How does a small helical protein get a grip on a surface that is mostly polar? That is the problem posed by this site on a DUF3052 domain-containing protein from Actinomycetes. It offers a serine-rich strand, a neighboring loop, scattered charges and a few nonpolar side chains. Water already satisfies the polar groups, so a binder has to make up for the hydrogen bonds it displaces.

The target sequence: MSATAGQAQSERSLAERLGFKASQVVQEIGYDDDCDEELRRSIEAVIGGELVDEDYEDVVDVVVLWWRDEDGDLVDGLVEARTSLADGGHIWLLTPKVGREGHVEPSDIGESAPTAGLSQTSSMSAAQDWSGTRLVAPKVRR

The starting design, an 80-residue minibinder: DLEEQARRMKEAARSGDYGAFSYDDYYNAFSQLYDYYEATGDEEAQRLAEEGLQYAKNGKETNDPADLEVAAEYIEYLFQ

Folding the sequences together gives this model.
């Protein structure tokens, strides 16, 4: 039954691989025509709702931040992405893959995330042209 | 044999077999590529090898094979 197991694994959606869950509120920042529409649809299918945009004013569970090297100071982008993030929430930082216009060096991510008060927990291929870096805030003690 | 190892890593990545090579396998491959590109003066490839090395290091720290997907993309790019 190895073919069935291989099919089941190859049929996992992009959003399931990134750990999205039903009923999460997911904010999207940095959307433009270079973004991956298949990934966006996959996320919406899993969470059972639409992505909210940067004008959304309530708490969100996950922020999806599309970021290209020319978009400016990554620390500033990450601080803004944290604004509405719930305790225990995380950011998926999506950056163009190696060889693509707007590619972001992993050292820049590694330096910027701690400065924005975030820790990198993992990275993966998020979509055909986009790498994903998962960033979390330290737990607040209370 | 760096070229042969890189070819096998590329094939495993294309087939989705990210467990075929360890984090240390990727780290060692990128370290050797870095040294090779340094010696030949290919600064862009040297920088890309350093980027791949960072993703292999990150994957070892997270113990998540998904990080190897990103590292494998660098292998594919450098040997296309």
């Amino acid at each position: 039954m190895s073919a069935t197991a291989g099919q089941a694994q190859s049929e996992r959606s992009l959003a399931e691989r990134l750990g999205f869950k039903a009923s999460q509120v997911v904010q999207e920042i940095g959307y433009d025509d270079d973004c991956d529409e298949e990934l966006r649809r996959s996320i919406e299918a899993v969470i059972g709702g639409e992505l909210v945009d940067e004008d959304y004013e309530d708490v969100v569970d996950v922020v999806v931040l599309w970021w290209r090297d020319e978009d400016g100071d990554l620390v500033d982008g990450l601080v803004e992405a944290r604004t509405s993030l719930a305790d225990g929430g995380h950011i998926w930082l999506l950056t163009p893959k190696v060889g693509r216009e707007g590619h972001v060096e992993p050292s820049d991510i590694g330096e910027s995330a701690p400065t924005a008060g975030l820790s990198q927990t993992s990275s993966m291929s998020a979509a055909q042209d986009w790498s994903g870096t998962r960033l979390v805030a330290p737990k607040v003690r209370r | 044999d760096l070229e042969e190892q890189a070819r096998r890593m590329k094939e495993a990545a294309r087939s989705g077999d990210y467990g075929a090579f360890s984090y240390d396998d990727y780290y060692n491959a990128f370290s050797q590529l870095y040294d090779y590109y340094e010696a030949t003066g290919d600064e862009e490839a040297q920088r890309l090898a350093e980027e791949g090395l960072q993703y292999a290091k990150n994957g070892k720290e997270t113990n998540d094979p998904a990080d190897l997907e990103v590292a494998a993309e660098y292998i594919e790019y450098l040997f296309q």

The binder faces the site with its third and fourth helices. Each mutant is made from the best design so far, the baseline, and compared with it. All structures and binding outcomes here are computed predictions, not measurements.

Binder asparagine 58, in helix 3, only grazes the target's Gln120. Would changing asparagine 58 to glutamine make predicted binding better or worse?

Prediction: Neither; about the same. The longer amide brushes target Gln120 and Ser123, apparently too lightly to matter. The baseline stays.

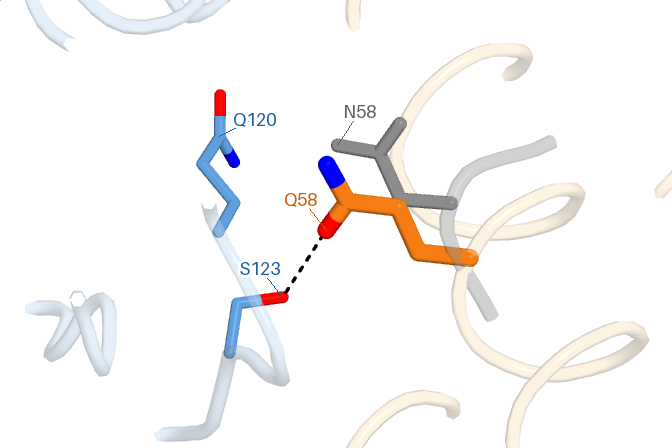
Asparagine 58 to glutamine near Gln120 and Ser123, with the old side chain gray, the new one orange and target residues blue. Here and below, any dashes link polar atoms that lie close in one sampled model; a bond that most other predictions lack is treated as absent in the text.

In helix 4, binder Glu73 rests against target Lys97, forms a salt bridge with it and hydrogen-bonds to Ser125. Change glutamate 73 to aspartate: which is expected to bind more tightly, mutant or baseline?

Prediction: The mutant, which becomes the baseline. Asp73 makes the same contacts, so they do not explain the gain. A shorter acid may give up less freedom of movement in holding the same partners.

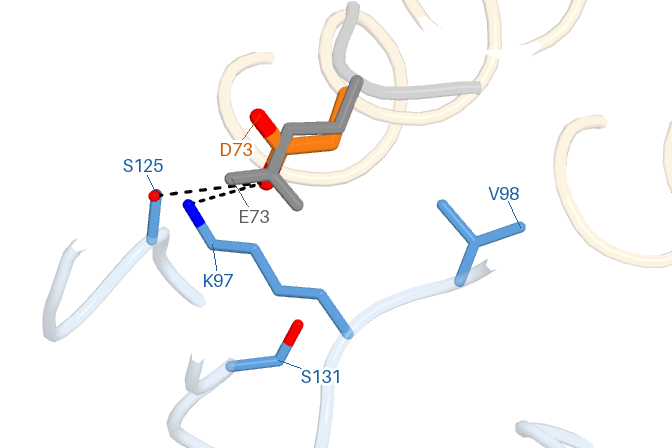
Glutamate 73 to aspartate beside target Lys97, Val98 and Ser125.

Binder Gln54 lies against target Pro106. Is glutamine 54 to tyrosine deleterious to modeled binding?

Prediction: No, it is neutral. Tyrosine lies against the same proline and finds no new partner, so its ring seems to add little. Gln54 stays.

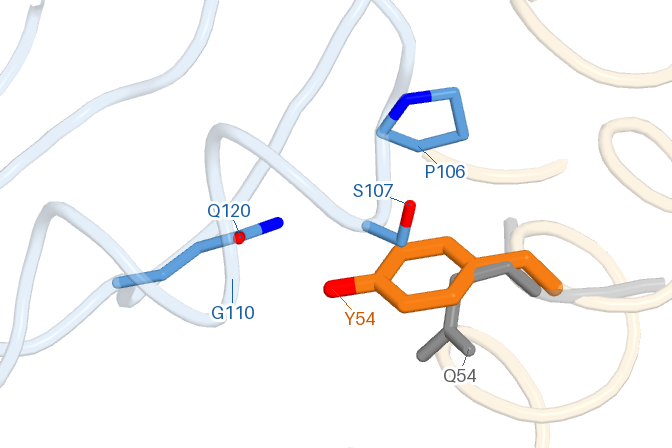
Glutamine 54 to tyrosine near target Pro106 and Ser107.

Binder Gln54 and Tyr55 both touch target Pro106, while binder Tyr74 contacts target Val98 and hydrogen-bonds to His103. Does combining glutamine 54 to threonine, tyrosine 55 to phenylalanine and tyrosine 74 to phenylalanine enhance predicted affinity?

Prediction: No, it is greatly diminished, and the binder cannot be placed reliably. Phenylalanine lacks the hydroxyl needed to bond to His103, a plausible cause, but any of the three replacements could contribute.

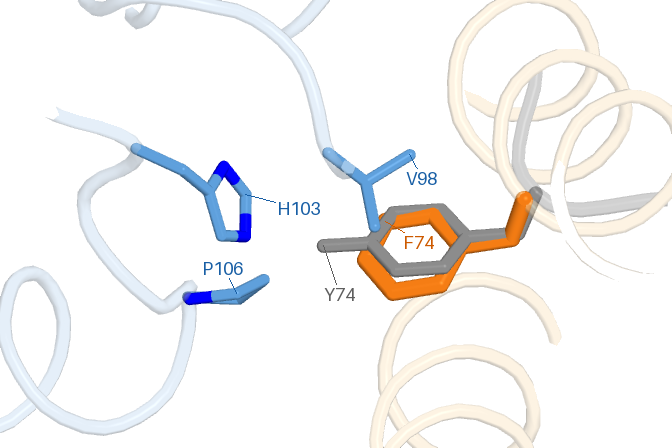
Tyrosine 74 to phenylalanine with target Val98, His103 and Pro106.

Binder Phe79, near the end of helix 4, has no consistent contact with the target. Is the computed effect of phenylalanine 79 to leucine enhancing, neutral or detrimental?

Prediction: Neutral. Leucine does not engage the target either, which probably explains the indifference. It is not kept.

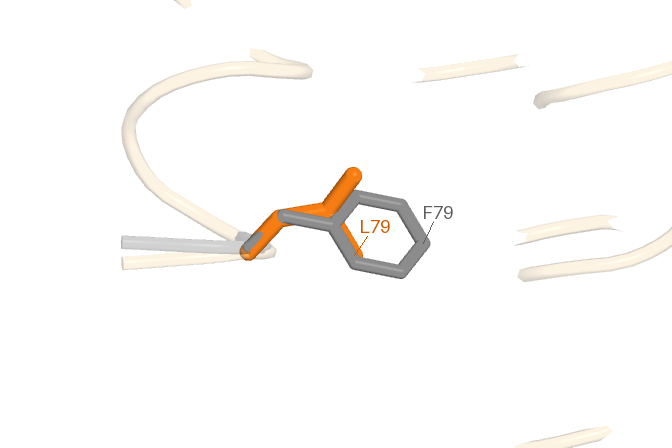
Phenylalanine 79 to leucine, with no target residue close enough to draw.

Binder Glu51, in helix 3, hydrogen-bonds to target His103 and sits against Pro106 and Glu105, close to the latter's like charge. Would glutamate 51 to asparagine be expected to bind better or worse than the baseline?

Prediction: Far worse, with no dependable bound arrangement. Removing a repulsion sounds helpful, but asparagine is shorter as well as neutral, and may fail to hold His103.

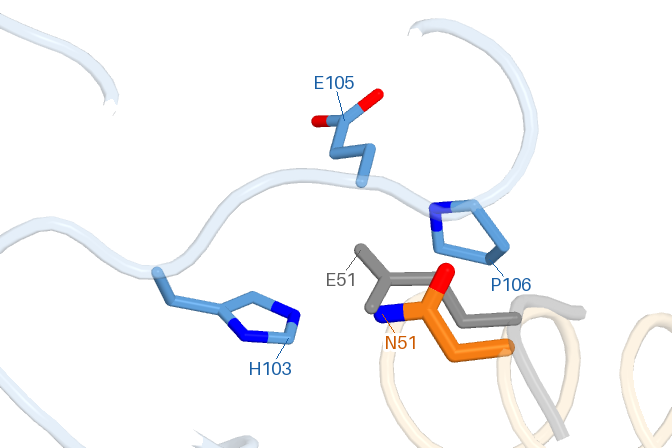
Glutamate 51 to asparagine, laid onto the earlier design's pose, with target His103, Glu105 and Pro106.

Now take glutamate 51 to tyrosine, tyrosine 55 to glutamine and valine 70 to leucine. The original residues touch, respectively, the target's His103, Glu105 and Pro106; Pro106 again; and Ser123 and Met124. Which is modeled to bind more tightly, mutant or baseline?

Prediction: The baseline, by a wide margin. The mutant finds no convincing fit. Crowding or a lost hydrogen bond could be responsible, though the replacements cannot be separated.

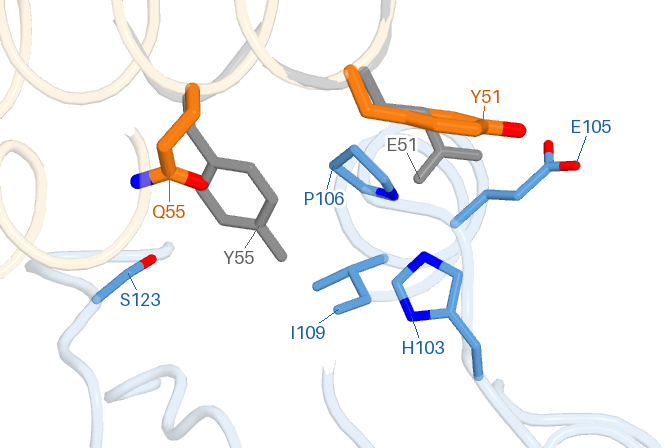
Glutamate 51 to tyrosine and tyrosine 55 to glutamine, overlaid on the earlier pose near target His103, Glu105, Pro106 and Ser123.

Binder Tyr77, in helix 4, covers Val98 and Gly99 in the target's loop. Is tyrosine 77 to aspartate deleterious to predicted binding?

Prediction: Yes, severely, and the model of the complex becomes uncertain. A small charged group is probably a poor substitute for a broad ring over valine and glycine.

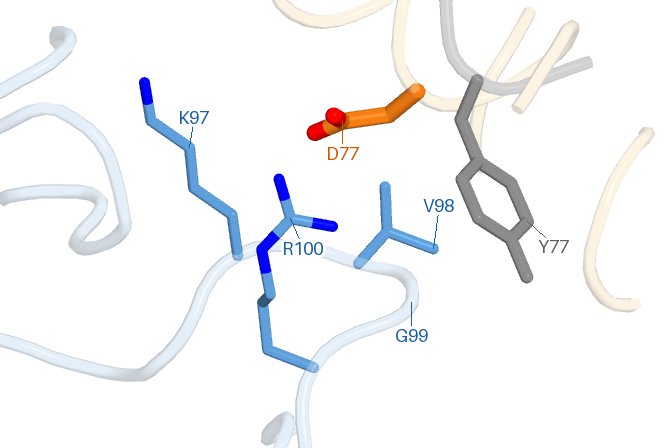
Tyrosine 77 to aspartate beside target Lys97, Val98, Gly99 and Arg100.

Return to binder Asn58 and its glancing contact with target Gln120. Does asparagine 58 to glutamate enhance computed affinity?

Prediction: No, it is diminished, even though Glu58 gains a hydrogen bond to Gln120. Similarly sized glutamine is tolerated, so charge is the likely problem: the bond may not repay the cost of stripping water from a carboxylate.

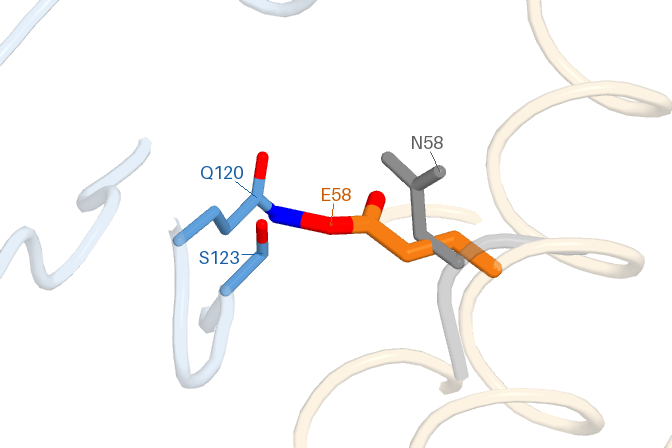
Asparagine 58 to glutamate near target Gln120 and Ser123.

Glutamate 51 to glutamine keeps the length of the binder side chain that meets target His103, Glu105 and Pro106, while removing its charge. Is the modeled effect enhancing, neutral or detrimental?

Prediction: Strongly detrimental, leaving no trustworthy placement. Since both amides fail, length alone is not enough. The carboxylate itself seems to matter, perhaps as a stronger hydrogen-bond acceptor for His103.

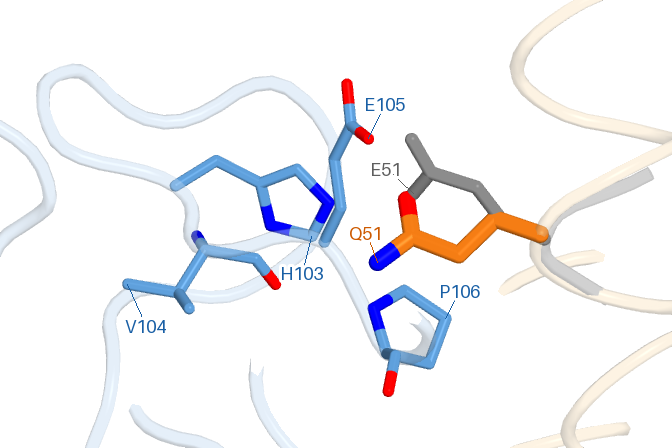
Glutamate 51 to glutamine, superimposed on the earlier pose with target His103, Glu105 and Pro106.

Binder Tyr74 leans on target Val98 and bonds to His103. Would tyrosine 74 to glutamate make predicted binding better or worse?

Prediction: Much worse, and no clear docking emerges. Glutamate can accept hydrogen bonds, but it presumably cannot replace the ring against Val98.

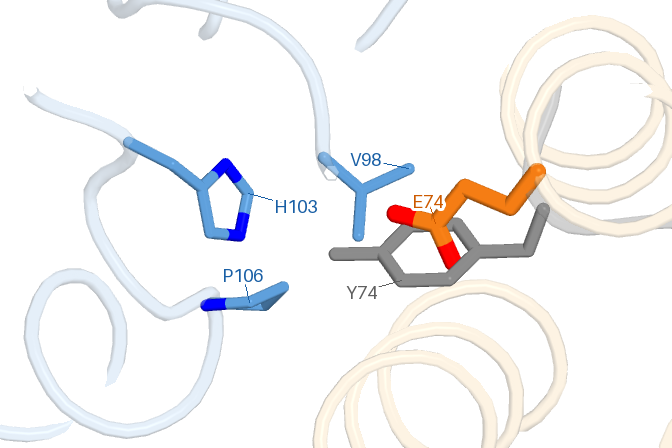
Tyrosine 74 to glutamate with target Val98, His103 and Pro106.

Consider tyrosine 55 to isoleucine, alanine 66 to leucine and tyrosine 74 to leucine. In the baseline these binder positions meet, in turn, the target's Pro106, Met124, and Val98 with His103. Which is expected to bind more tightly, mutant or baseline?

Prediction: The baseline, by far; the mutant's position is unresolved. Losing aromatic surface and adding bulk beside the target strand are both possible causes.

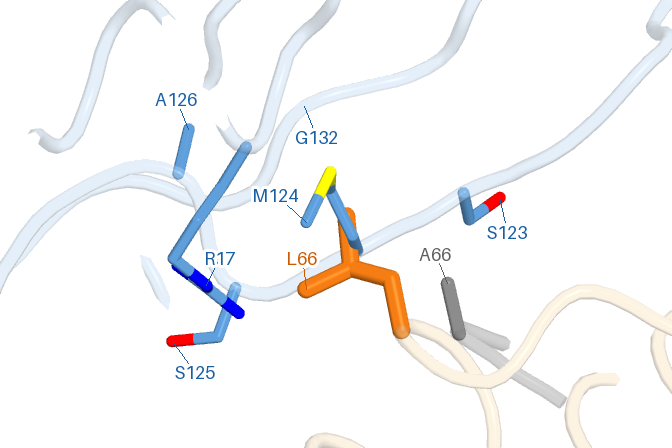
Alanine 66 to leucine, laid onto the earlier pose near target Arg17, Ser123, Met124 and Ser125.

Binder Val70, in helix 4, nestles against Ser123 and Met124 of the target strand. Is valine 70 to glutamine deleterious to computed binding?

Prediction: Yes, highly, with no reliable complex. A compact nonpolar group suits methionine, whereas a longer amide may be buried there without a partner.

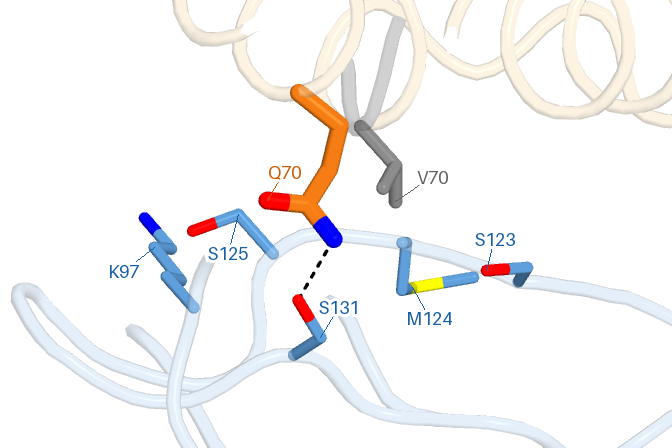
Valine 70 to glutamine beside target Ser123, Met124 and Ser125.

Tyrosine 74 to leucine now comes alone, at the binder position that touches target Val98 and His103. Does it enhance predicted affinity?

Prediction: No, it is sharply diminished, and the binding geometry is uncertain. This replacement could by itself account for the earlier triple mutant that contains it. With glutamate also failing, the position appears to need tyrosine's combination of ring and hydroxyl.

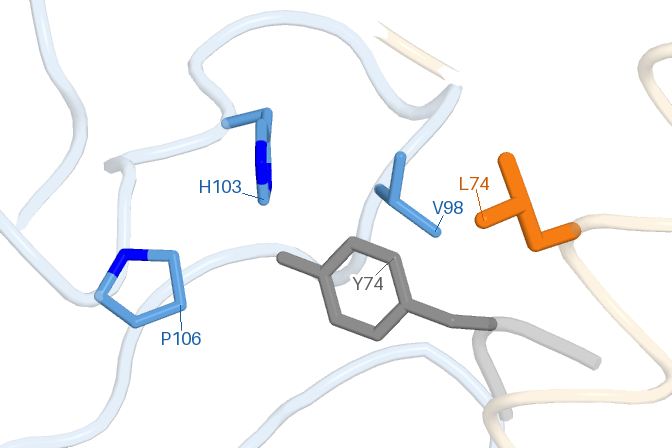
Tyrosine 74 to leucine with target Val98, His103 and Pro106.

Binder Arg47 skims target Glu105, and binder Glu51 bonds to target His103. Binder Glu69 forms a salt bridge with target Arg17, touches Met124 and bonds to the Ser125 backbone. Taken together, are arginine 47 to glutamine, glutamate 51 to lysine and glutamate 69 to phenylalanine modeled as enhancing, neutral or detrimental?

Prediction: Very detrimental, without a credible bound structure. Lysine might seem a natural partner for Glu105, but losing Glu51 is already costly in single mutants. That may suffice here, so we learn little about the other replacements.

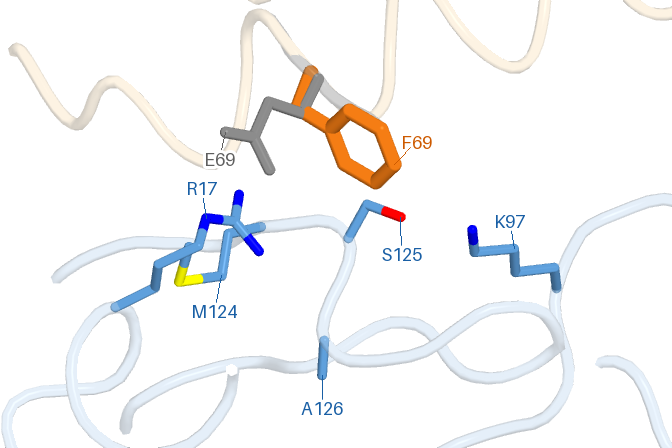
Glutamate 69 to phenylalanine, overlaid on the earlier pose near target Arg17, Met124 and Ser125.

Another mutant combines glutamate 51 to glutamine, tyrosine 55 to glutamine and aspartate 73 to glutamate. The outgoing residues' target partners include His103, Pro106 and Lys97, respectively. Would it be expected to bind better or worse?

Prediction: Far worse, and again the binder has no well-defined position. Gln51 alone causes a large loss, making it the main suspect, and restoring Glu73 probably gives back the earlier gain.

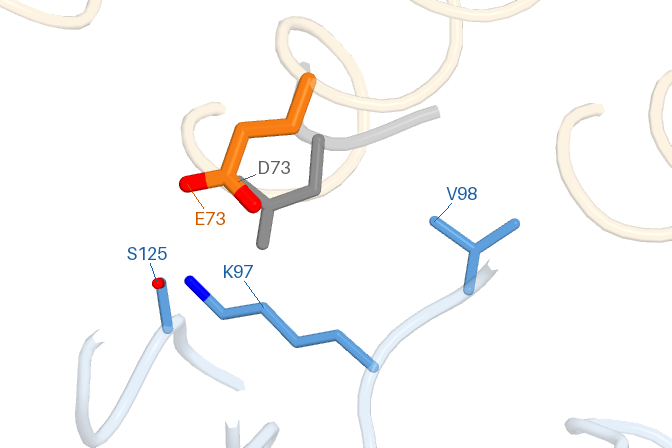
Aspartate 73 to glutamate, superimposed on the earlier pose with target Lys97, Val98 and Ser125.

Binder Ala29 in helix 2 and Lys57 in helix 3 make no lasting target contact, while Ala66 in helix 4 touches target Met124. With alanine 29 to leucine, lysine 57 to glutamine and alanine 66 to serine, which is predicted to bind more tightly, mutant or baseline?

Prediction: The mutant, and all three replacements carry forward. Ser66 keeps the Met124 contact and adds a hydrogen bond to the target's Ser123 backbone. Leu29 and Gln57 remain unengaged, so serine is a plausible contributor, but no mutant isolates it.

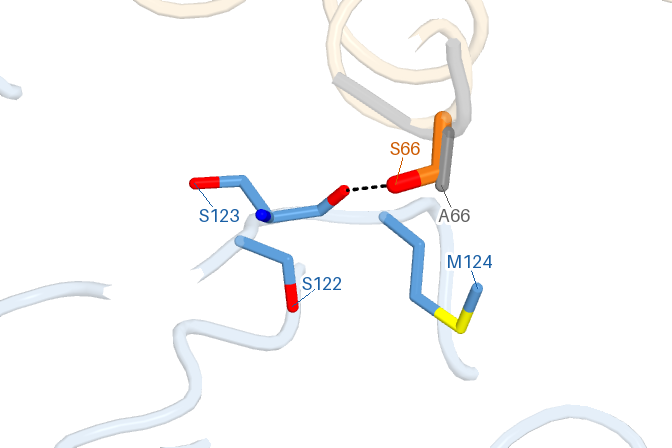
Alanine 66 to serine beside target Ser122, Ser123 and Met124.

Binder Asp67 sits against target Ser123, pairing with it backbone to backbone and also using its side chain to bond to that serine's backbone and hydroxyl. Is aspartate 67 to asparagine deleterious to modeled binding?

Prediction: No, it is highly advantageous, and this becomes the baseline. Asn67 keeps only the backbone pairing, but its neighbors gain. Binder Asp64 now hydrogen-bonds to target Ser122 and the Ser123 backbone, and binder Ser66 also bonds to Ser122. Removing a charge near Asp64 may let this whole segment settle against the strand.

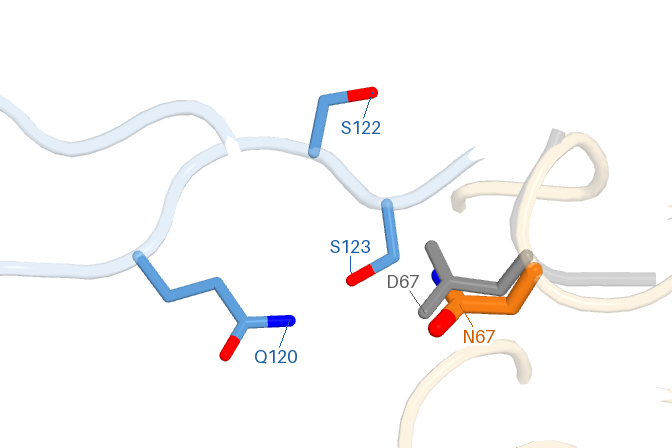
Aspartate 67 to asparagine with target Gln120, Ser122 and Ser123.

Binder Ser66 now bonds to target Ser122 and Ser123 and touches Met124, whereas binder Ser22 in a loop and Thr62 in helix 3 have no regular target partner. Does combining serine 22 to threonine, threonine 62 to aspartate and serine 66 to aspartate enhance predicted affinity?

Prediction: No, it is greatly diminished. Thr22 stays clear of the target, and Asp62 just reaches target Thr121. Asp66 keeps Met124 and gains a salt bridge to target Arg17, but the serine's hydrogen bonds vanish, as does the bond from binder Glu69 to the target's Ser125 backbone. The disrupted network may outweigh the new bridge, although the blame cannot be pinned on one replacement.

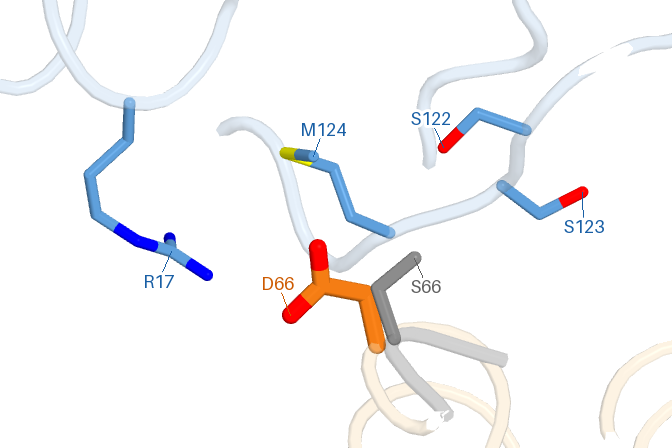
Serine 66 to aspartate near target Arg17, Ser122, Ser123 and Met124.

The best design overall carries Leu29, Gln57, Ser66, Asn67 and Asp73. It is predicted to bind far better than the starting design, and its interface is modeled with confidence.

Its sequence: DLEEQARRMKEAARSGDYGAFSYDDYYNLFSQLYDYYEATGDEEAQRLAEEGLQYAQNGKETNDPSNLEVAADYIEYLFQ

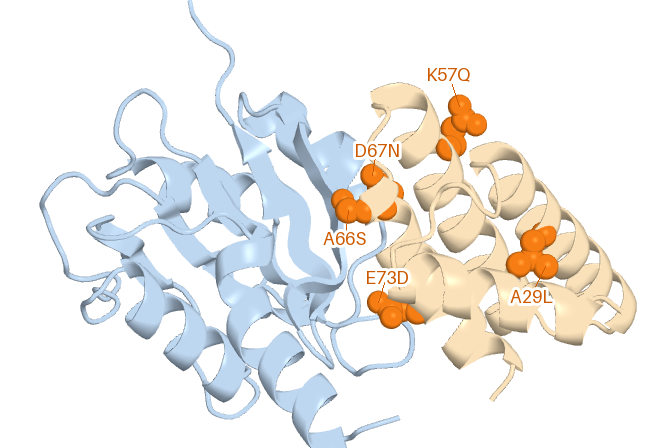
The whole final complex, with the target pale blue, the binder pale orange and side chains that differ from the start as orange spheres.

So what does this target want? Around its Val98, Gly99, His103 and Pro106, the predictions favor a binder with glutamate at 51 and tyrosines at 74 and 77, supplying hydrogen bonds for the histidine and rings to cover the loop. Binder Leu48 and Tyr55 add packing, though neither is tested alone. Along the target strand from Ser122 to Ser125, they favor compact, nonpolar valine at binder position 70 and neutral asparagine at 67, with Asp64 and a small serine at 66 providing hydrogen bonds. Binder acids meet the target's positive charges: Glu69 pairs with Arg17, and aspartate is preferred to glutamate at 73, opposite Lys97.

Binder positions 54, 58 and 79 show some latitude. The predictions disfavor neutralizing Glu51, trading Tyr74 for leucine, putting a polar amide at 70, or placing acids at 58, 74 or 77. They also favor judging a replacement by its whole neighborhood, since a side chain can gain a bond while the design gets worse, or shed bonds while it improves.